The target is a peptidase inhibitor family I36 protein from Amycolatopsis.

Target sequence: MAALIASGAGVLVSAPAQAGQLNGVCEDSEFCVYRDAYLSGGVADYEWGARDYSQWTFYGSSTTVNDNVSSVKNEGNILRVRIWEHANYSGRLLDVINQNTEKWTLPGYDNTASSHEFFTG

Starting binder: MSKLEKRFREIMALVGNGMTLEQYESPKKYVKENGREGLLKLKEKVESFPGVKIDEDTIKLIDELKKEVSQ

Structure prediction before any mutation:
Amino acid sequence: MAALIASGAGVLVSAPAQAGQLNGVCEDSEFCVYRDAYLSGGVADYEWGARDYSQWTFYGSSTTVNDNVSSVKNEGNILRVRIWEHANYSGRLLDVINQNTEKWTLPGYDNTASSHEFFTG
Amino acid sequence: MSKLEKRFREIMALVGNGMTLEQYESPKKYVKENGREGLLKLKEKVESFPGVKIDEDTIKLIDELKKEVSQ
């Protein structure tokens, strides 16, 4: 608990140990979001749903993920991903990213995404 | 990564939709530290968090994993 308390304020802006869950590599079963188009510019790799991208930075960066996503990749074989306009899976449903699918650009919602969730489909 | 580890990660992705980072990392760490015994107690561990909701389809996947680990 004490070590967990240190994560509250001090890691919300900087790259926390779990900037995208793992190590900044888009690995099997992860959903990965990128700052720039064409899967470039910095990555945040997630093992699970991210309720609020403003709590995260791209790996090795001070740049928040929130409203800074320009490309995405779903490396999972089983689960699909819903990308949402606002935190907590709210606002407009911006897109659904199928298994093993990547999007090099995000027409209509570039730099807009604020959360994502995994679902069966 | 092993087939069992991949299945565990997928289940964690589904339960994690309703979790904060801290709530997600706790059962992940628990399983890492306890191995197969941790997997057998995964549902109980996840359900110990207030406000966490697990849908029935996800519970079935956890139960299936638990049965496979028990063999």
């Amino acid at each position: 608990m004490a070590a967990l308390i240190a994560s509250g304020a001090g890691v919300l802006v900087s790259a926390p140990a779990q900037a995208g869950q793992l190590n900044g590599v888009c690995e099997d079963s992860e959903f990965c979001v990128y700052r720039d188009a064409y899967l470039s510019g910095g990555v945040a790799d997630y093992e699970w749903g991210a309720r609020d991208y403003s709590q995260w930075t791209f790996y090795g960066s001070s740049t928040t993920v929130n409203d800074n996503v320009s490309s995405v990749k779903n490396e999972g074989n089983i689960l699909r991903v819903r990308i949402w306009e606002h935190a907590n899976y709210s606002g407009r449903l911006l897109d659904v990213i199928n298994q093993n699918t990547e999007k090099w650009t995000l027409p209509g919602y570039d730099n807009t995404a604020s959360s994502h969730e995994f679902f069966t489909g | 990564m092993s087939k069992l580890e991949k299945r565990f990660r997928e289940i964690m992705a589904l339960v994690g939709n309703g979790m904060t980072l801290e709530q997600y990392e706790s059962p992940k760490k628990y399983v890492k530290e306890n191995g197969r015994e941790g997997l057998l107690k995964l549902k109980e561990k996840v359900e110990s968090f207030p406000g966490v909701k697990i849908d029935e389809d996800t519970i079935k996947l956890i139960d299936e994993l638990k049965k496979e680990v028990s063999q």

Every structure and effect described here is a computational prediction, with no experimental confirmation.

## N17T, Y24R and P27L

Together, N17T, Y24R and P27L are likely an improvement. In the binder's first helix, Thr17 keeps asparagine's packing against target Tyr89 and hydrogen bond to the Phe118 backbone. In the second helix, Arg24 stays against target Trp48 but trades tyrosine's hydrogen bond to Glu47 for one to the Gly49 backbone, while Leu27 only grazes Trp48. The binder also shifts, so no single mutation can take the credit. This variant becomes the template for further changes.

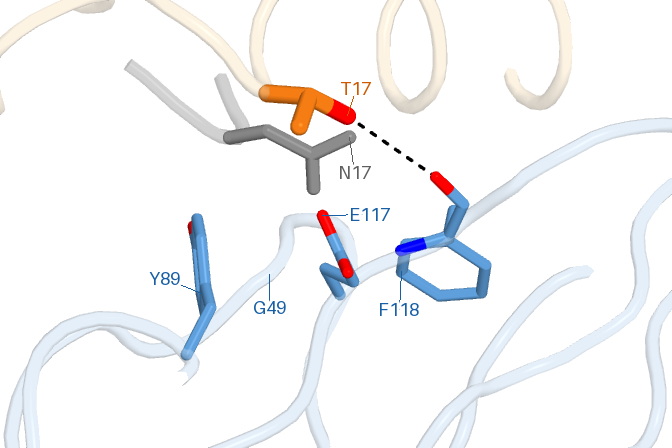
N17T near target Tyr89, Glu117 and Phe118, with the old side chain in gray, the new one in orange and target residues in blue. Here and below, any dashes link polar atoms that lie close in one sampled model; the text follows the consensus of the predictions, so the two can differ.

## L14R

Probably, L14R leaves the binder holding the target far less tightly. Leu14, in the first helix, rests against target Leu79 and Phe119, and with arginine there no reliable complex emerges. This greasy patch presumably has little to offer a long, charged side chain. Leu14 stays.

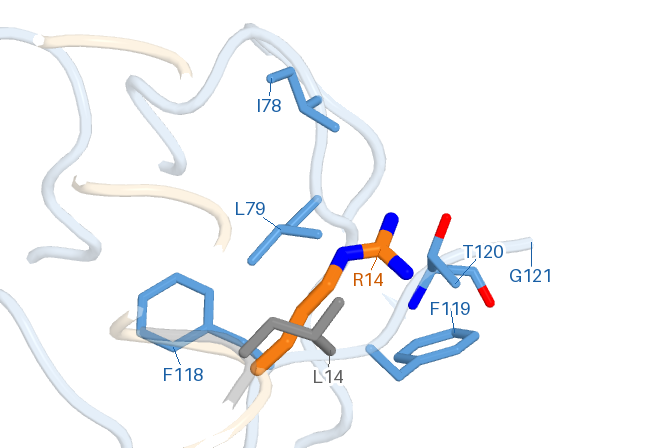
L14R laid onto the template's pose, near target Leu79, Phe118, Phe119 and Thr120.

## T17Y, L21E and R24Q

For the T17Y, L21E and R24Q variant, predicted binding strength shrinks sharply, and the binder finds no convincing position. The mutations replace Thr17 beside target Tyr89, Leu21 against Trp56 and Arg24 against Trp48. Tyrosine may be too bulky or glutamine too short, but the effects cannot be separated. The template stands.

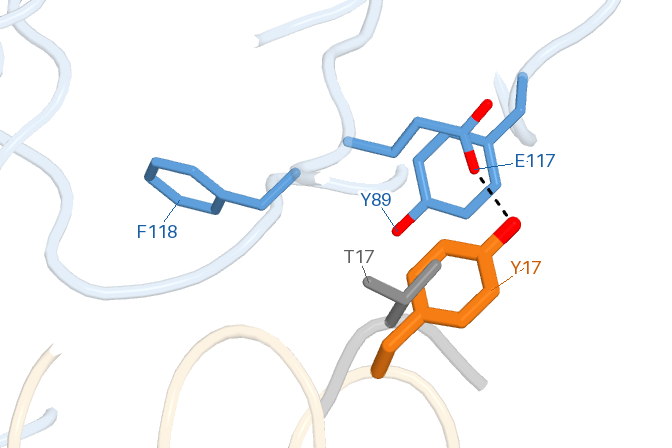
T17Y with target Tyr89, Glu117 and Phe118.

## K28A

In the predictions, K28A appears to boost binding. Lys28, in the second helix, forms a salt bridge with target Glu47 and leans on Trp48, whereas alanine merely brushes Ala15 and Pro16. The binder resettles, bringing its Leu4 against target Val13 and letting its Glu5 and Arg9 hydrogen-bond to Ser14. That new fit may be worth more than the salt bridge. Ala28 joins the template.

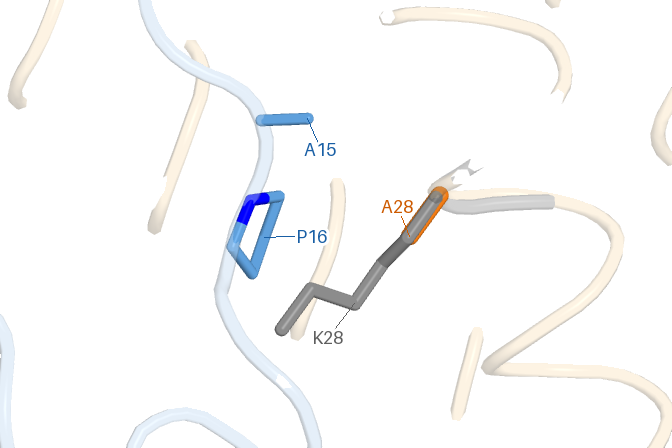
K28A near target Ala15 and Pro16, with the old binder laid onto the new pose.

## R24V

The R24V variant should bind much less tightly than the template. Arg24 lies along target Trp48 and hydrogen-bonds to Tyr89 and the Gly49 backbone. With valine, no dependable pose remains, plausibly because its short side chain has neither the reach nor the polar tip. Arg24 is retained.

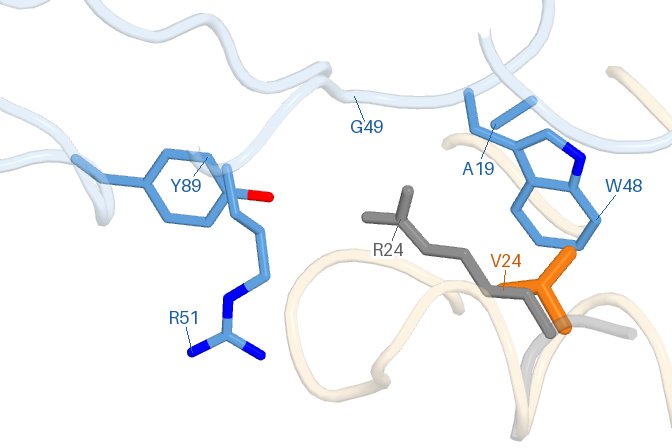
R24V laid onto the template's pose, near target Trp48, Gly49, Arg51 and Tyr89.

## R7K

The R7K variant is predicted to engage the target more strongly than the template does. Both side chains are positively charged, and both pack against target Ile78 from the first helix. The only other change is that binder Leu4 leaves target Val13, so the contacts do not explain the gain. Lys7 is carried forward.

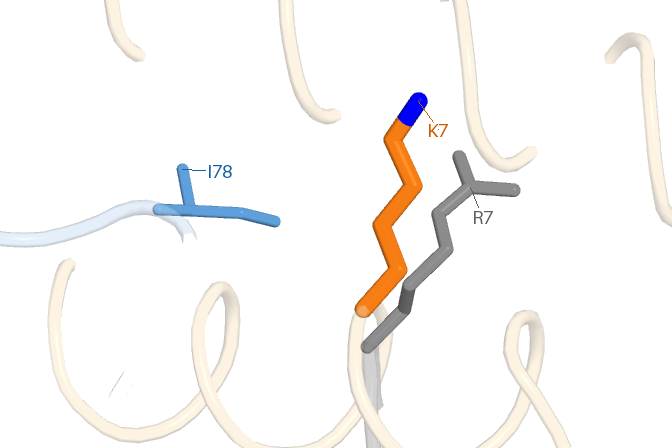
R7K beside target Ile78.

## L4M, T17P and R24Y

Combining L4M, T17P and R24Y is likely a major setback, leaving no credible complex. Binder Leu4 has no consistent contact to lose, but Thr17 and Arg24 both touch target Tyr89 and its surroundings. Proline is a natural suspect because it lacks a backbone NH and disrupts helices, while Tyr24 is at least workable in the starting binder. None of these mutations is kept.

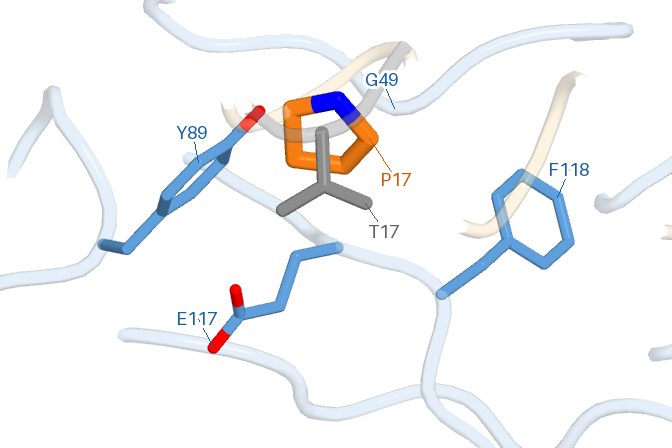
T17P laid onto the template's pose, near target Tyr89, Glu117 and Phe118.

## K66E

Probably, K66E leaves the binder attached less tightly. Position 66, in the fourth helix, makes no lasting target contact with either charge. Elsewhere, binder Arg36 and Leu39 meet target Ser7 and Val13, and the Thr17 backbone loses its hydrogen bond to target Tyr89. The effect seems indirect, and the template keeps Lys66.

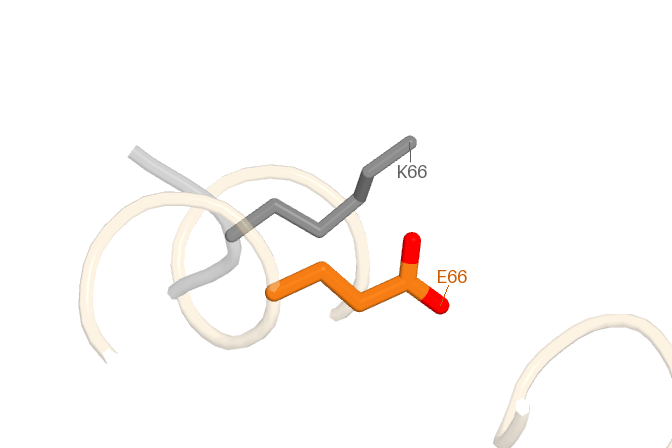
K66E, with no target residue close enough to be drawn.

## F8V, E10W and A28V

For the F8V, E10W and A28V variant, computed binding strength drops steeply, with no trustworthy pose. In the template, Phe8 covers target Val13, Glu10 hydrogen-bonds to the backbone of the target's Asn77–Leu79 loop, and Ala28 skims Ala15 and Pro16. Lost packing at position 8 or crowding at 10 or 28 could each be responsible. The variant is set aside.

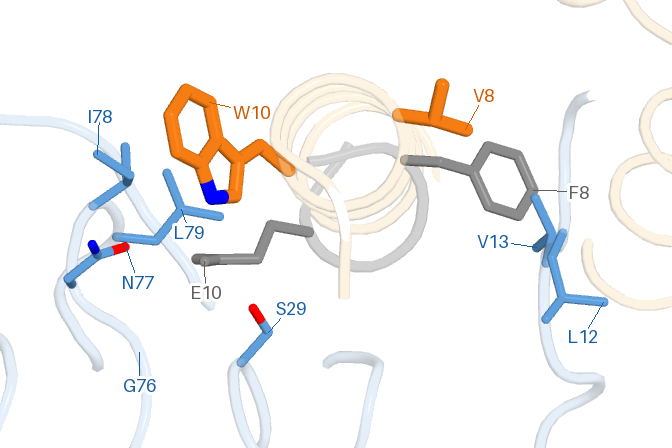
E10W and F8V with target Val13, Ser29, Asn77, Ile78 and Leu79.

## E5I, M12L and G16M

As modelled, E5I, M12L and G16M together appear to compromise binding severely. All lie in the first helix, where Met12 packs against target Trp48, Gly16 just reaches that ring, and Glu5 grazes Val11 and Leu12. The variant has no well-defined placement, perhaps because branching at 12 or bulk at 16 spoils the fit around Trp48. The template is unchanged.

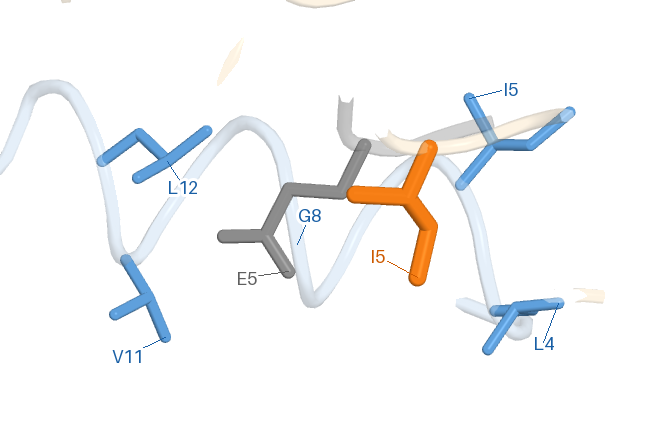
E5I near target Ile5, Val11 and Leu12.

## K6N

The K6N variant should bind about as well as the template. Lys6, in the first helix, forms a salt bridge with target Asp28, while asparagine hydrogen-bonds to neighboring Ser29. One polar contact apparently substitutes for the other. With nothing gained, Lys6 stays.

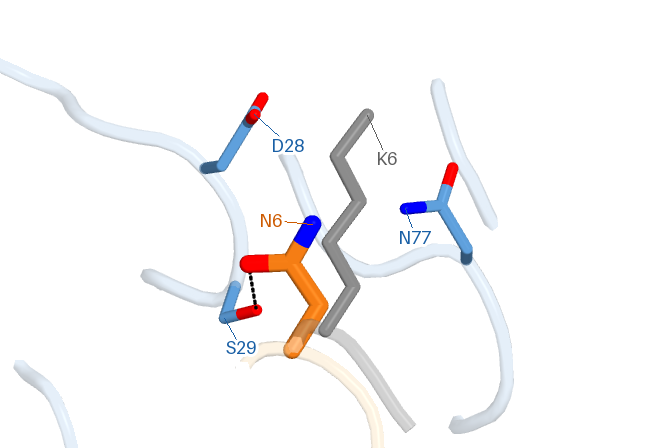
K6N with target Asp28, Ser29 and Asn77.

## R9S

The R9S variant is expected to engage the target far more weakly than the template does. From the first helix, Arg9 hydrogen-bonds to target Ser14 and forms a salt bridge with Glu47. Serine is short and uncharged, so it probably cannot link these sites, and no reliable complex is found. Arg9 remains.

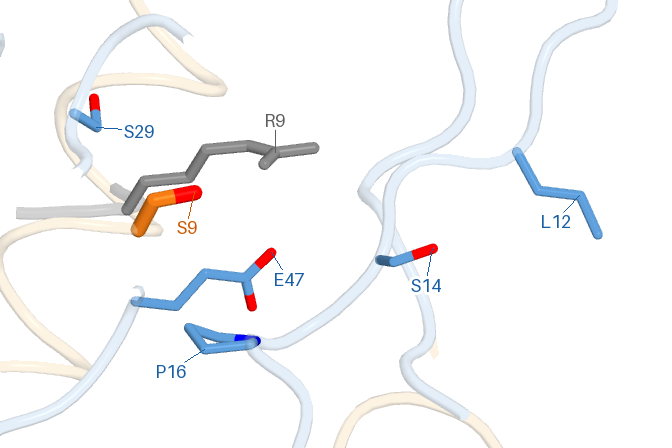
R9S with target Ser14, Pro16 and Glu47.

## E10L, A28V and L61K

The combination of E10L, A28V and L61K is likely a large setback, with no convincing pose. Leucine cannot reproduce Glu10's hydrogen bonds to the target's Asn77–Leu79 loop, and lysine puts a charge where Leu61, in the fourth helix, meets target Ile78. A28V also features in the unfavorable E10W variant, so position 10 cannot be singled out. The template stands.

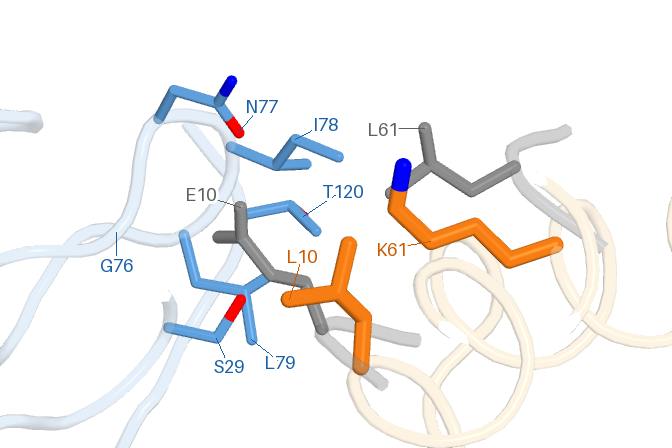
E10L and L61K with target Asn77, Ile78, Leu79 and Thr120.

## K7R, T17N and L21M

Probably, K7R, T17N and L21M leave the binder gripping the target less tightly. Arg7 still meets target Ile78, Asn17 still sits against Tyr89 and Glu117, and Met21 packs against Ala19 and Trp56 where leucine makes only glancing contact. However, binder positions 17 and 19 lose backbone hydrogen bonds to target Arg51, and Arg9 lets go of Ser14. Undoing the favorable R7K may also contribute. These mutations are dropped.

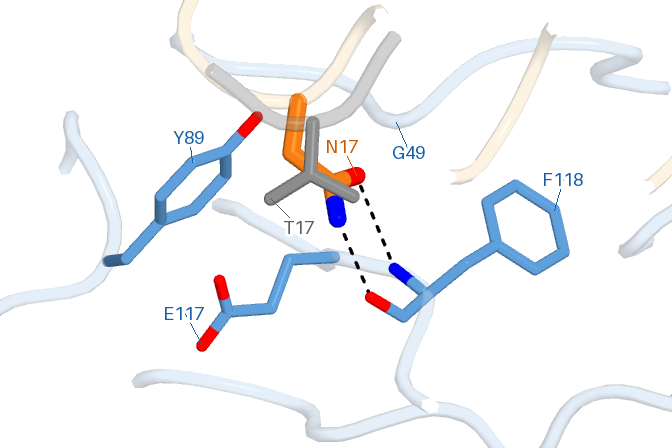
T17N with target Tyr89, Glu117 and Phe118.

## E5V, F8Y and D57S

For the E5V, F8Y and D57S variant, predicted binding strength declines. Val5 loses glutamate's light touch on target Val11 and Leu12, Tyr8 keeps the packing on Val13, and Ser57, in the fourth helix, hydrogen-bonds to Thr120 where aspartate packs against it. The binder shifts and its Arg9 again loses target Ser14, which may outweigh the new bond. The template is retained.

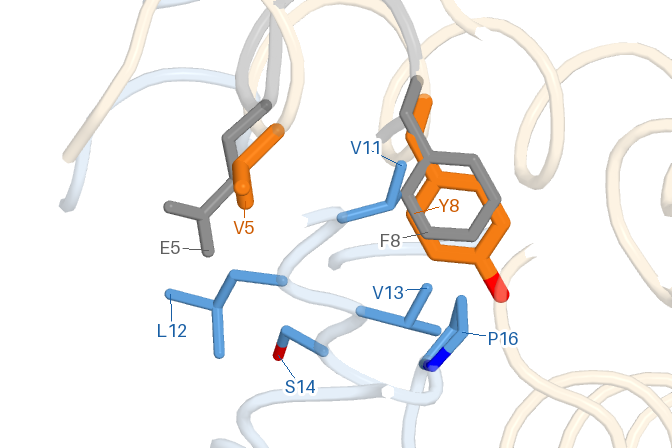
F8Y and E5V near target Val11, Leu12, Val13 and Ser14.

## E10A, G18S and L21D

In the predictions, E10A, G18S and L21D together appear to boost binding. Ala10 gives up glutamate's hydrogen bonds to the target loop but still nestles against Ile78 and Leu79. Ser18 and Asp21, like their predecessors, only brush target Arg51 and Gln55, respectively. Binder Met1 now meets target Asp28 and Ser29, and Arg36 meets Ser7, while Lys7 leaves Ile78. Removing a charge from beside hydrophobic residues may help, though no variant isolates that effect. All three mutations are kept.

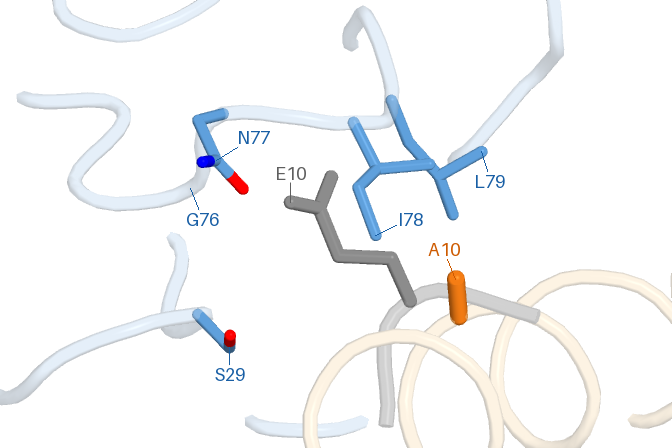
E10A with target Ser29, Asn77, Ile78 and Leu79.

## The resulting design

The best design carries R7K, E10A, N17T, G18S, L21D, Y24R, P27L and K28A. It has a confidently modelled interface and is predicted to bind far better than the starting binder.

Final binder: MSKLEKKFRAIMALVGTSMTDEQRESLAKYVKENGREGLLKLKEKVESFPGVKIDEDTIKLIDELKKEVSQ

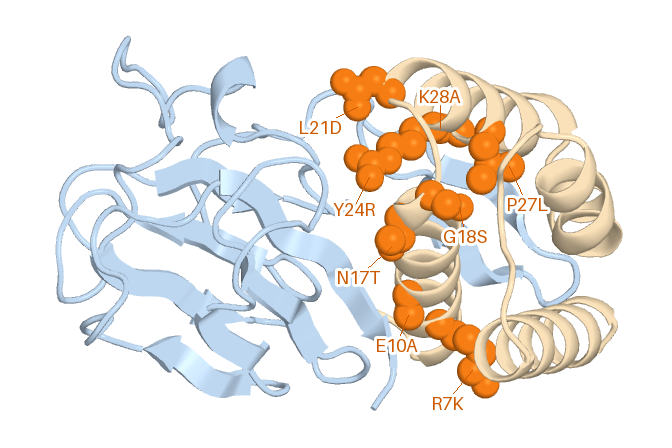
The whole final complex, with the target in pale blue, the binder in pale orange and side chains that differ from the start as orange spheres.

## What this target wants

The predictions favor an interface carried mainly by the binder's first helix. Single mutations make the clearest case for hydrophobic Leu14 against target Leu79 and Phe119, and for long, charged Arg9 reaching Ser14 and Glu47. In the second helix, they support Arg24 along target Trp48 and Gly49. They also prefer alanine to lysine at position 28 and lysine to arginine at 7, while position 6 accepts either lysine or asparagine.

Evidence from combined mutations is less certain, but it favors Phe8 on target Val13, Met12 on Trp48, a small Ala10 against Ile78 and Leu79, and a compact, polar Thr17 beside Tyr89.

The predictions argue against arginine at binder position 14, short replacements at 9 or 24, and glutamate at the distant position 66. More tentatively, they discourage proline or tyrosine at 17 and large hydrophobic residues at 10. Overall fit seems to matter more than keeping every polar contact, since predicted binding improves even as Lys28's salt bridge and Glu10's hydrogen bonds disappear.